Mutating a minibinder against an Oscillospiraceae DUF1878 domain-containing protein

Target sequence: MKRTFDTLEERLDYIEFRETLLYAKSPVDRVLFENELTEPEYKAIMDVMEDCRQKLANGENISNTSFEQAVYAVIPDDRHDYHMCEALAEAFAEEQRWEEVFPALYGDMAKYGG

Starting binder, 72 residues: MTMTIPELKERIRSLWAELQRLEDIYGVEGRRARRAGLQTEAEAAEAKAEGAVLKAEIEFLRFQLKQAEAAQ

This is the structural model for those sequences.
Amino acid sequence: MKRTFDTLEERLDYIEFRETLLYAKSPVDRVLFENELTEPEYKAIMDVMEDCRQKLANGENISNTSFEQAVYAVIPDDRHDYHMCEALAEAFAEEQRWEEVFPALYGDMAKYGG
Amino acid sequence: MTMTIPELKERIRSLWAELQRLEDIYGVEGRRARRAGLQTEAEAAEAKAEGAVLKAEIEFLRFQLKQAEAAQ
């Protein structure tokens, strides 16, 4: 489904963000681009990553289910995809951003058919 | 001098923290501030240029980190 925006300015902000993602070519940029995420959604997802980091630092449990629900809470319903959530966490780790979160959420999981 | 794996990781983390601060200046929130007259185009251009330099350094350090980890 094509992304829609309430204003032309939001659409232009989104298009400009996609240009920067294509230029940079980082693992995180690729996941954001391929999943049609916006810059405000990217910033909200970074807050989810920081919350996970703080919980880990405090010795609190985190789970992939709770992480995925937190990401879903900040994006539209039609973008909810647990494969995307895993890919986001993995891409952040590849870039050395919140790198301890991915193994804590997904590091011991057996692979499931996809 | 060659940085250790922990030193590389800490340097990369520090650069990402600074880059995220710069992104607040030149990204969508900064654009809204510019439309409201609260930030100049020159401030945004300077932050974006600085961000590009930091991104290049981060990618260089990530390459060094991968080399160091592969050597273990």

The site on this DUF1878 protein was largely helical and rich in acidic residues. From helix 2 of the starting binder, Arg31 and Arg35 reached a cluster formed by target Glu9, Asp13, Glu16 and Glu39, while Val28 lay against target Asp13, Glu39 and Pro40. Binder helices 1 and 3 met the target stretch from Glu94 to Arg97, and helix 1 also reached target Lys43, Met46 and Arg53.

All structures and binding effects described here were predicted by computation, and none was measured. A script chose the mutations, and each design was compared with its parent, the best design up to that point.

Design 1. E23D and R31Y were made together. Binder Glu23, in helix 1, had only grazed target Tyr42 and Lys43, whereas Arg31 had formed salt bridges with target Asp13, Glu16 and Glu39. Predicted binding was much weaker, and no reliable pose emerged. Tyrosine has no positive charge to offer the acidic cluster, which made R31Y the likelier cause, although the two mutations were not separated.

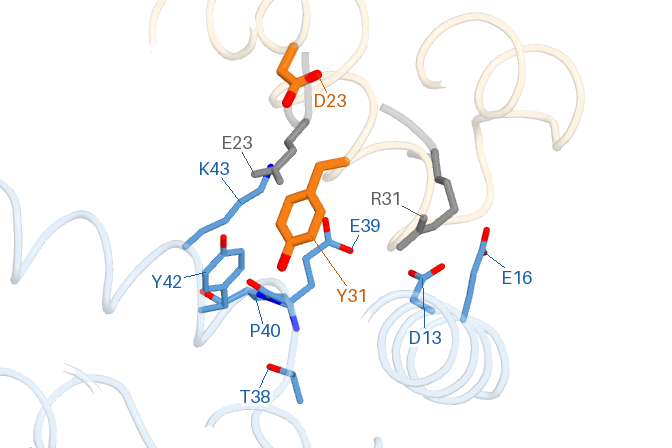
R31Y and E23D overlaid on the parent's pose near target Asp13, Glu16, Glu39, Tyr42 and Lys43, with old side chains gray, new ones orange and target residues blue. In every panel, a dashed line is a polar contact in that particular model; the description keeps to bonds found in a majority of the models.

Design 2. This design carried W16R in helix 1 and K55E in helix 3. Binder Trp16 had rested on target Arg97 and hydrogen-bonded to the backbone of Glu95, and Lys55 had lightly touched target Ala24. The calculation strongly disfavored the pair and could not place the binder with confidence. One mutation exchanged an aromatic ring for a charged group, and the other reversed a charge facing an acidic target. Their individual effects could not be told apart.

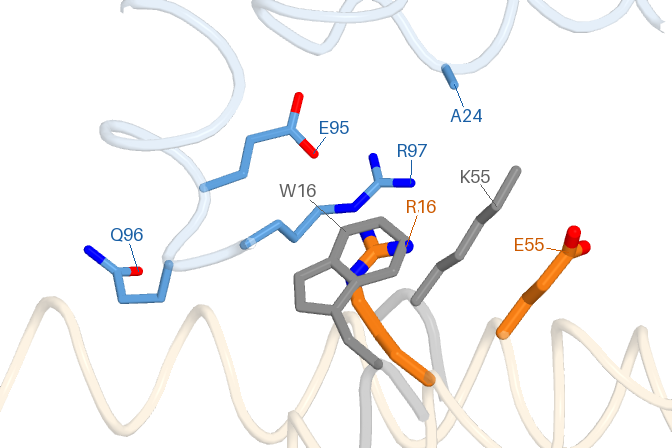
W16R and K55E with target Ala24, Glu95, Gln96 and Arg97.

Design 3. K66P replaced a lysine near the end of binder helix 3 that had no lasting contact with the target. Computed binding was essentially unchanged, and the parent was retained. The proline made no steady contact either. Proline usually disrupts a helix, but so close to the terminus any distortion may have spared the interface.

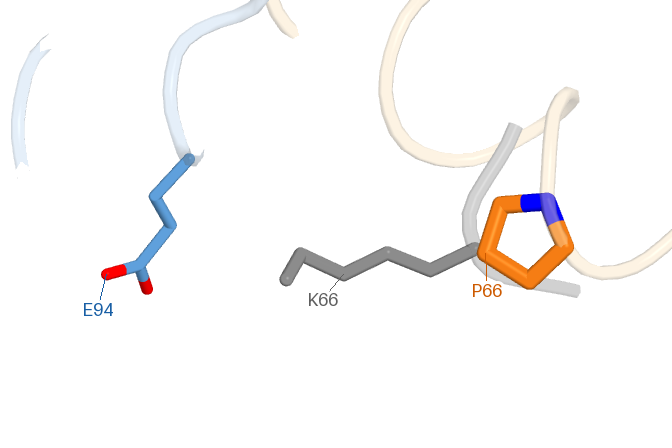
K66P with target Glu94.

Design 4. K55R and R62A both fell in helix 3. Binder Lys55 had just brushed target Ala24, while Arg62 had lain against target Glu95 and hydrogen-bonded to the backbone of Glu94. The modelled interaction got weaker, and the pose became uncertain. Since K55R preserved the charge, the more plausible cause was alanine's inability to reach across and donate the hydrogen bond, though neither mutation was tested alone.

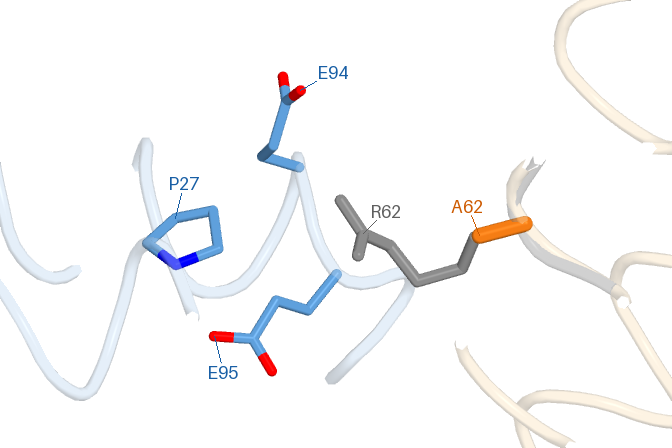
R62A overlaid on the parent's pose, with target Pro27, Glu94 and Glu95.

Design 5. E18R was combined with V28I. Binder Glu18, in helix 1, had no regular partner on the target. Val28 had packed against target Asp13, Glu39 and Pro40, with a hydrogen bond from its backbone to Glu39. The modelled interface improved, and this design became the parent. Ile28 kept the same contacts and Arg18 made no steady ones, so the contacts did not explain the gain. Isoleucine may have filled the space a little better, or the added positive charge may have suited the acidic target at a distance.

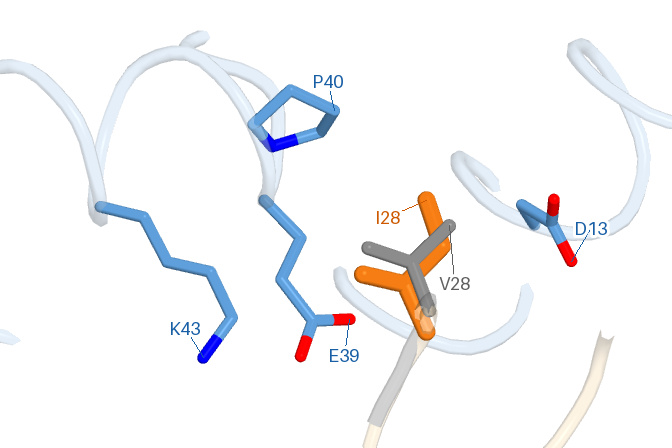
V28I with target Asp13, Glu39, Pro40 and Lys43.

Design 6. W16R was paired this time with E50T. Binder Trp16 had contacted target Arg97 and the Glu95 backbone, while Glu50, in helix 3, had no steady target contact. Computed binding went down sharply, leaving no dependable pose. Threonine is a poorer helix former than glutamate and might have unsettled the binder, but its effect could not be distinguished from that of W16R.

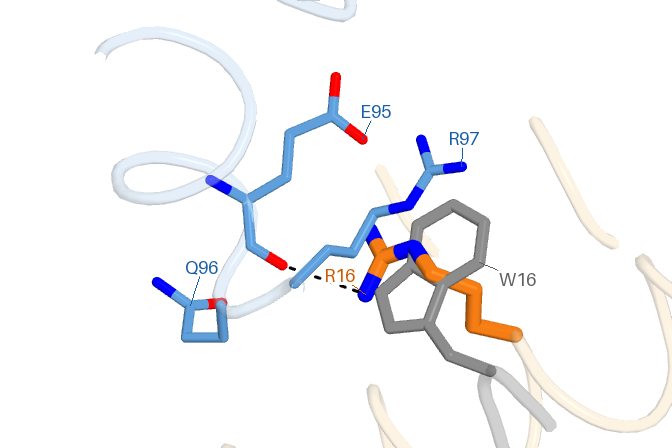
W16R with target Glu95, Gln96 and Arg97.

Design 7. The mutations were D24S and R35V. Binder Asp24, in helix 1, had formed a salt bridge with target Lys43, and Arg35 had formed salt bridges with target Glu9 and Asp13. Predicted binding was weaker. Ser24 had no steady contact and Val35 only skimmed Glu9, although binder Arg31 picked up packing against target Asp13. Both new side chains were short and neutral, so the lost charge pairs probably accounted for the decline, in unknown shares.

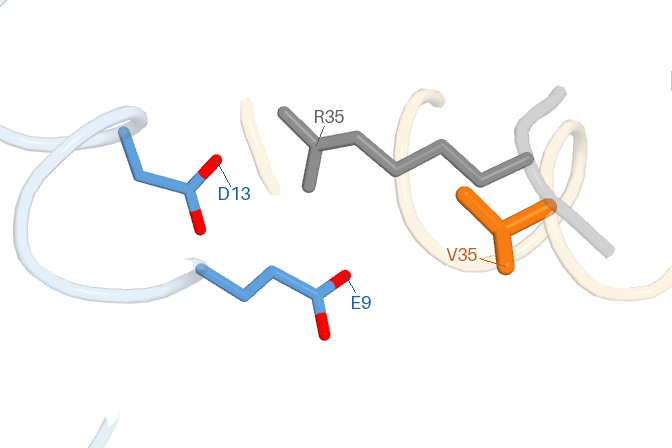
R35V with target Glu9 and Asp13.

Design 8. K9V in helix 1 and L65N in helix 3 changed two binder residues beside target Gln96, which Lys9 had grazed and Leu65 had packed against. The calculation disfavored this design. The binder adopted a different pose, with Val9 against target Leu8 and Asn65 in faint contact with target Leu8 and Glu9. Trading leucine for a polar side chain may have loosened the original placement, but K9V could also have contributed.

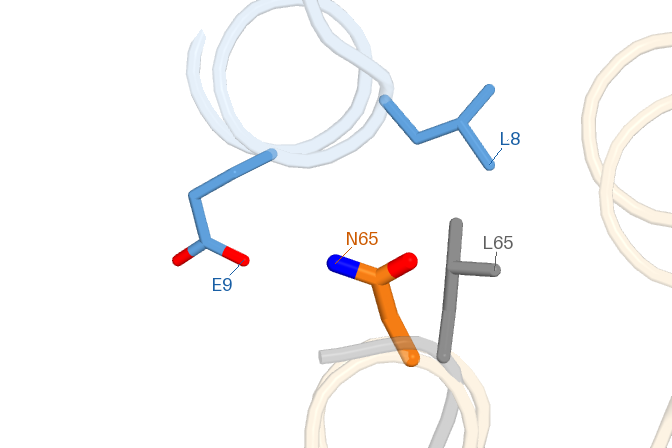
L65N with target Leu8 and Glu9, the parent binder being overlaid on the new pose.

Design 9. R31I was made alone, at the binder arginine that paired with target Asp13, Glu16 and Glu39. The modelled interface deteriorated badly, and no convincing pose was found. Here the loss could be assigned to one position. A short hydrocarbon side chain presumably left the clustered carboxylates without a counter-charge, which also fitted the result with tyrosine in design 1.

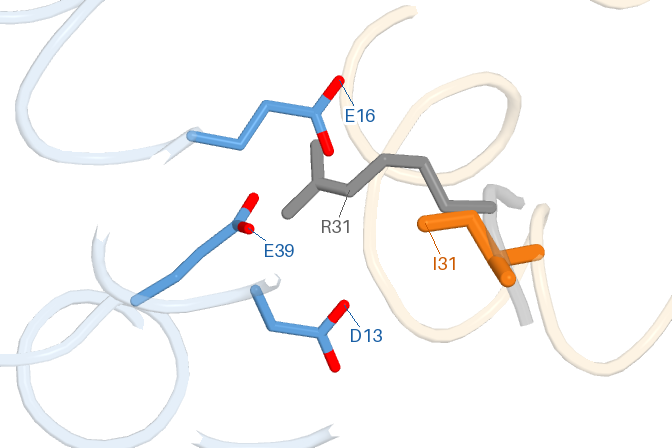
R31I with target Asp13, Glu16 and Glu39.

Design 10. R32L and R62H replaced two binder arginines. In the parent, Arg32 of helix 2 had a salt bridge with target Asp13, and Arg62 contacted target Glu95 and the Glu94 backbone. The modelled interaction became much weaker, with no well-defined pose. Leucine is neutral and histidine mostly so, and the design had therefore probably lost positive charge at two separate acidic patches.

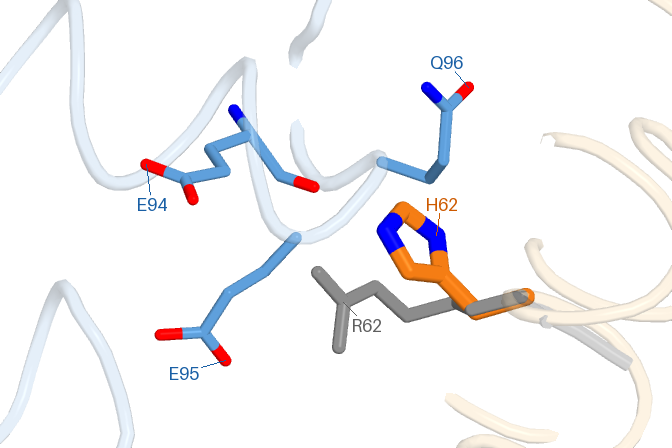
R62H overlaid on the parent's pose, with target Glu94, Glu95 and Gln96.

Design 11. E23L came with R35K. Binder Glu23 had been in marginal contact with target Tyr42 and Lys43, and Arg35 had bridged target Glu9 and Asp13. Computed binding fell steeply, and the binder's position was unresolved. Lysine keeps the charge but lacks the broad guanidinium group that helps arginine span two carboxylates. However, design 7 had held a pose with valine at position 35, so E23L may well have shared the responsibility.

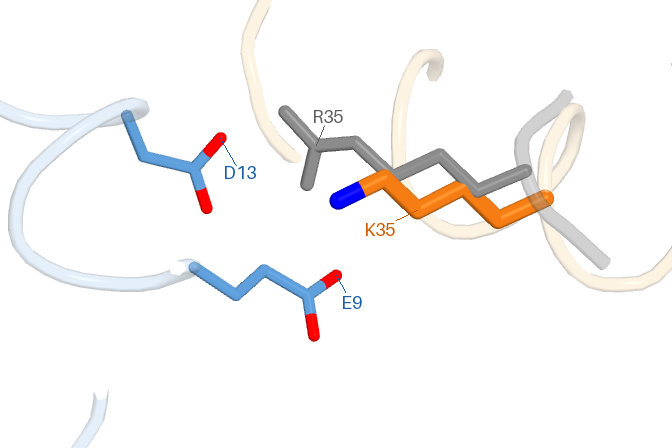
R35K overlaid on the parent's pose, with target Glu9 and Asp13.

Design 12. D24I and G27W were introduced together. Binder Asp24 had paired with target Lys43, and Gly27, in the loop between helices 1 and 2, had sat just within reach of target Glu39. The design was heavily disfavored by the calculation and gave no trustworthy pose. Isoleucine could not maintain the salt bridge, and tryptophan may have crowded the target or strained a turn that suited glycine.

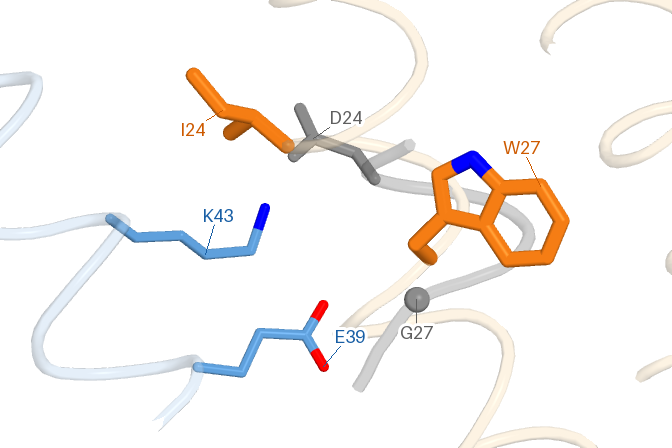
D24I and G27W overlaid on the parent's pose, with target Glu39 and Lys43.

Design 13. R62H was now tested alone, replacing the binder arginine that packed on target Glu95 and hydrogen-bonded to the Glu94 backbone. Predicted binding was weaker. His62 retained both contacts, so the difference may have come from reduced positive charge beside the two glutamates. The loss was smaller than in design 10, which had the same parent, suggesting that R32L had added to the damage there.

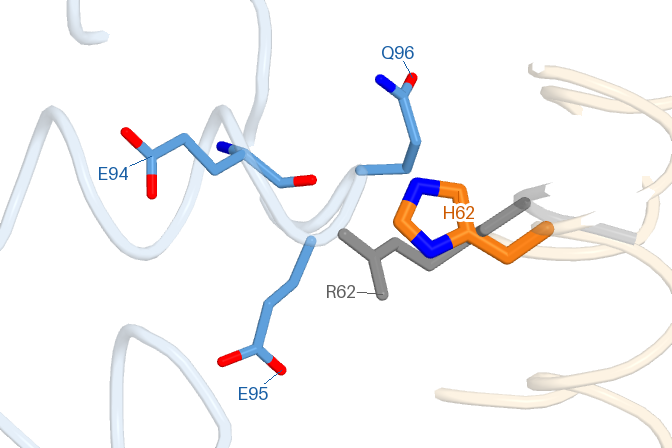
R62H with target Glu94, Glu95 and Gln96.

Design 14. A52R and E69K altered two helix 3 positions, neither of which had been in steady contact with the target. The modelled interaction got stronger, and both mutations were carried into the new parent. Binder Arg52 packed against target Tyr23, and Lys69 lightly touched target Gln96. Elsewhere, binder Lys55 gained a salt bridge with target Asp29, and Arg31 a hydrogen bond to the backbone of target Asp13. Arginine's long side chain suits an aromatic ring, and both mutations made the binder more positive, so either could have helped.

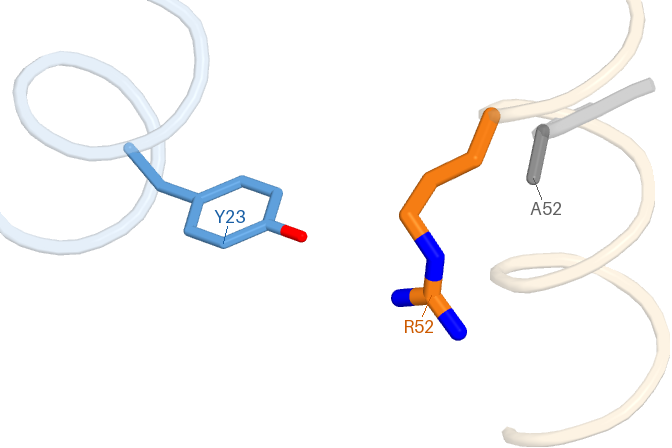
A52R with target Tyr23.

Design 15. This design combined R13E and R31V. Binder Arg13, in helix 1, had lain near the like charge of target Arg53. Arg31 had held its salt bridges to target Asp13, Glu16 and Glu39, along with the new hydrogen bond. Predicted binding was far weaker, and no pose could be assigned with confidence. Any relief of repulsion at position 13 was probably overwhelmed by the loss of Arg31, given the effect of R31I alone.

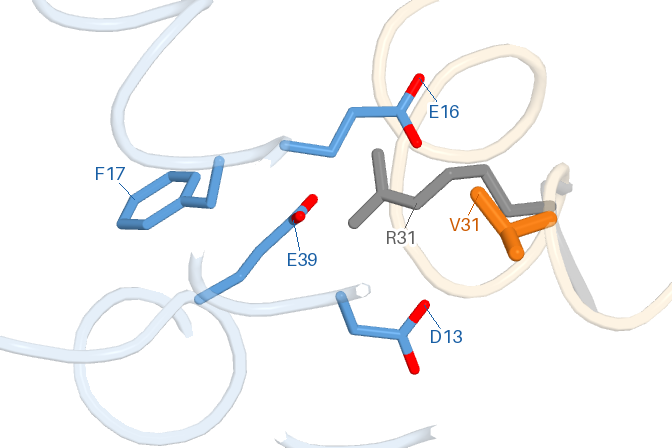
R31V overlaid on the parent's pose, with target Asp13, Glu16, Phe17 and Glu39.

Design 16. W16R was made on its own, again removing the binder tryptophan that lay on target Arg97 and hydrogen-bonded to the Glu95 backbone. Computed binding went up substantially, and this design became the parent. Arg16 packed against Arg97 despite their like charges, and the pose shifted. Binder Tyr26 now packed on target Thr20, Arg31 packed on target Asp13, and Lys48 formed a salt bridge with target Glu19. Binder Ile12 left target Gln96, Arg32 lost its salt bridge to target Asp13, and Arg13 moved away from the repulsion of target Arg53. The gain therefore probably came from how the whole binder resettled. The losses in designs 2 and 6 may have reflected the accompanying mutations or their earlier parents.

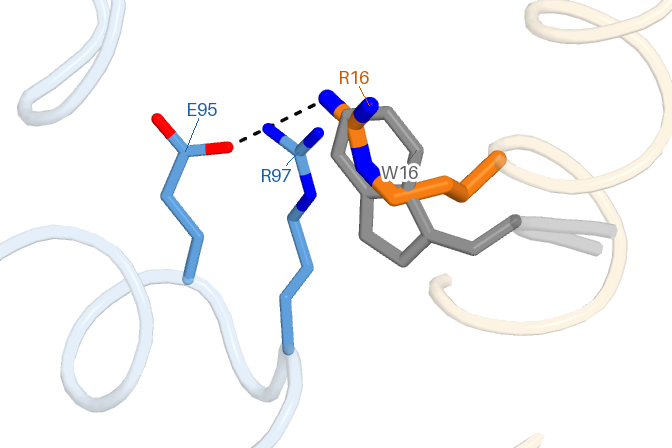
W16R with target Glu95 and Arg97.

Design 17. I28R changed the helix 2 residue that packed against target Asp13, Glu39 and Pro40 and hydrogen-bonded to Glu39 through its backbone. The modelled interface deteriorated severely. Arg28 kept the hydrogen bond and the Pro40 contact but lost the packing on Asp13 and Glu39. Neighboring binder Arg31 also lost its hydrogen bond to the Asp13 backbone and its packing on target Glu16. Despite the acidic surroundings, this spot appeared to suit a compact nonpolar side chain that left room for Arg31.

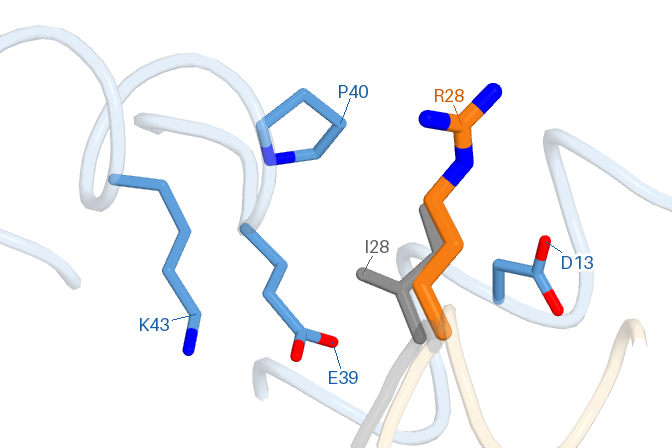
I28R with target Asp13, Glu39, Pro40 and Lys43.

Design 16 was the best overall, carrying W16R, E18R, V28I, A52R and E69K. Its interface was modelled with confidence, and its predicted binding was much stronger than that of the starting binder.

Final sequence: MTMTIPELKERIRSLRARLQRLEDIYGIEGRRARRAGLQTEAEAAEAKAEGRVLKAEIEFLRFQLKQAKAAQ

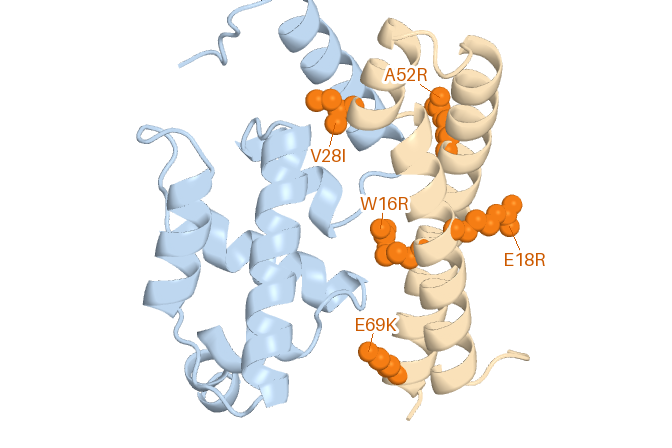
The whole final complex, with the target pale blue, the binder pale orange and the side chains that differ from the start as orange spheres.

For this target, the predictions favored a binder that met the acidic patches with well-placed positive side chains. The clearest requirement was binder Arg31, paired with target Asp13, Glu16 and Glu39, beside a compact branched residue such as isoleucine at position 28. Arginine was also preferred to histidine at position 62, against target Glu94 and Glu95, and to tryptophan at position 16, at least in the late parent. Paired mutations gave less direct support for keeping binder Arg35 at target Glu9 and Asp13, Asp24 at target Lys43, and Leu65 at target Gln96. In the final model, the long basic side chains of binder Lys48, Arg52 and Lys55 covered target Tyr23, with the lysines also pairing with target Glu19 and Asp29.

The changes to avoid, according to the predictions, were neutral side chains at position 31, arginine at position 28, removal of Arg62, and combinations that removed salt bridges or put bulk at Gly27. Every favored design added positive charge, but I28R indicated that charge was not enough when it cost close packing.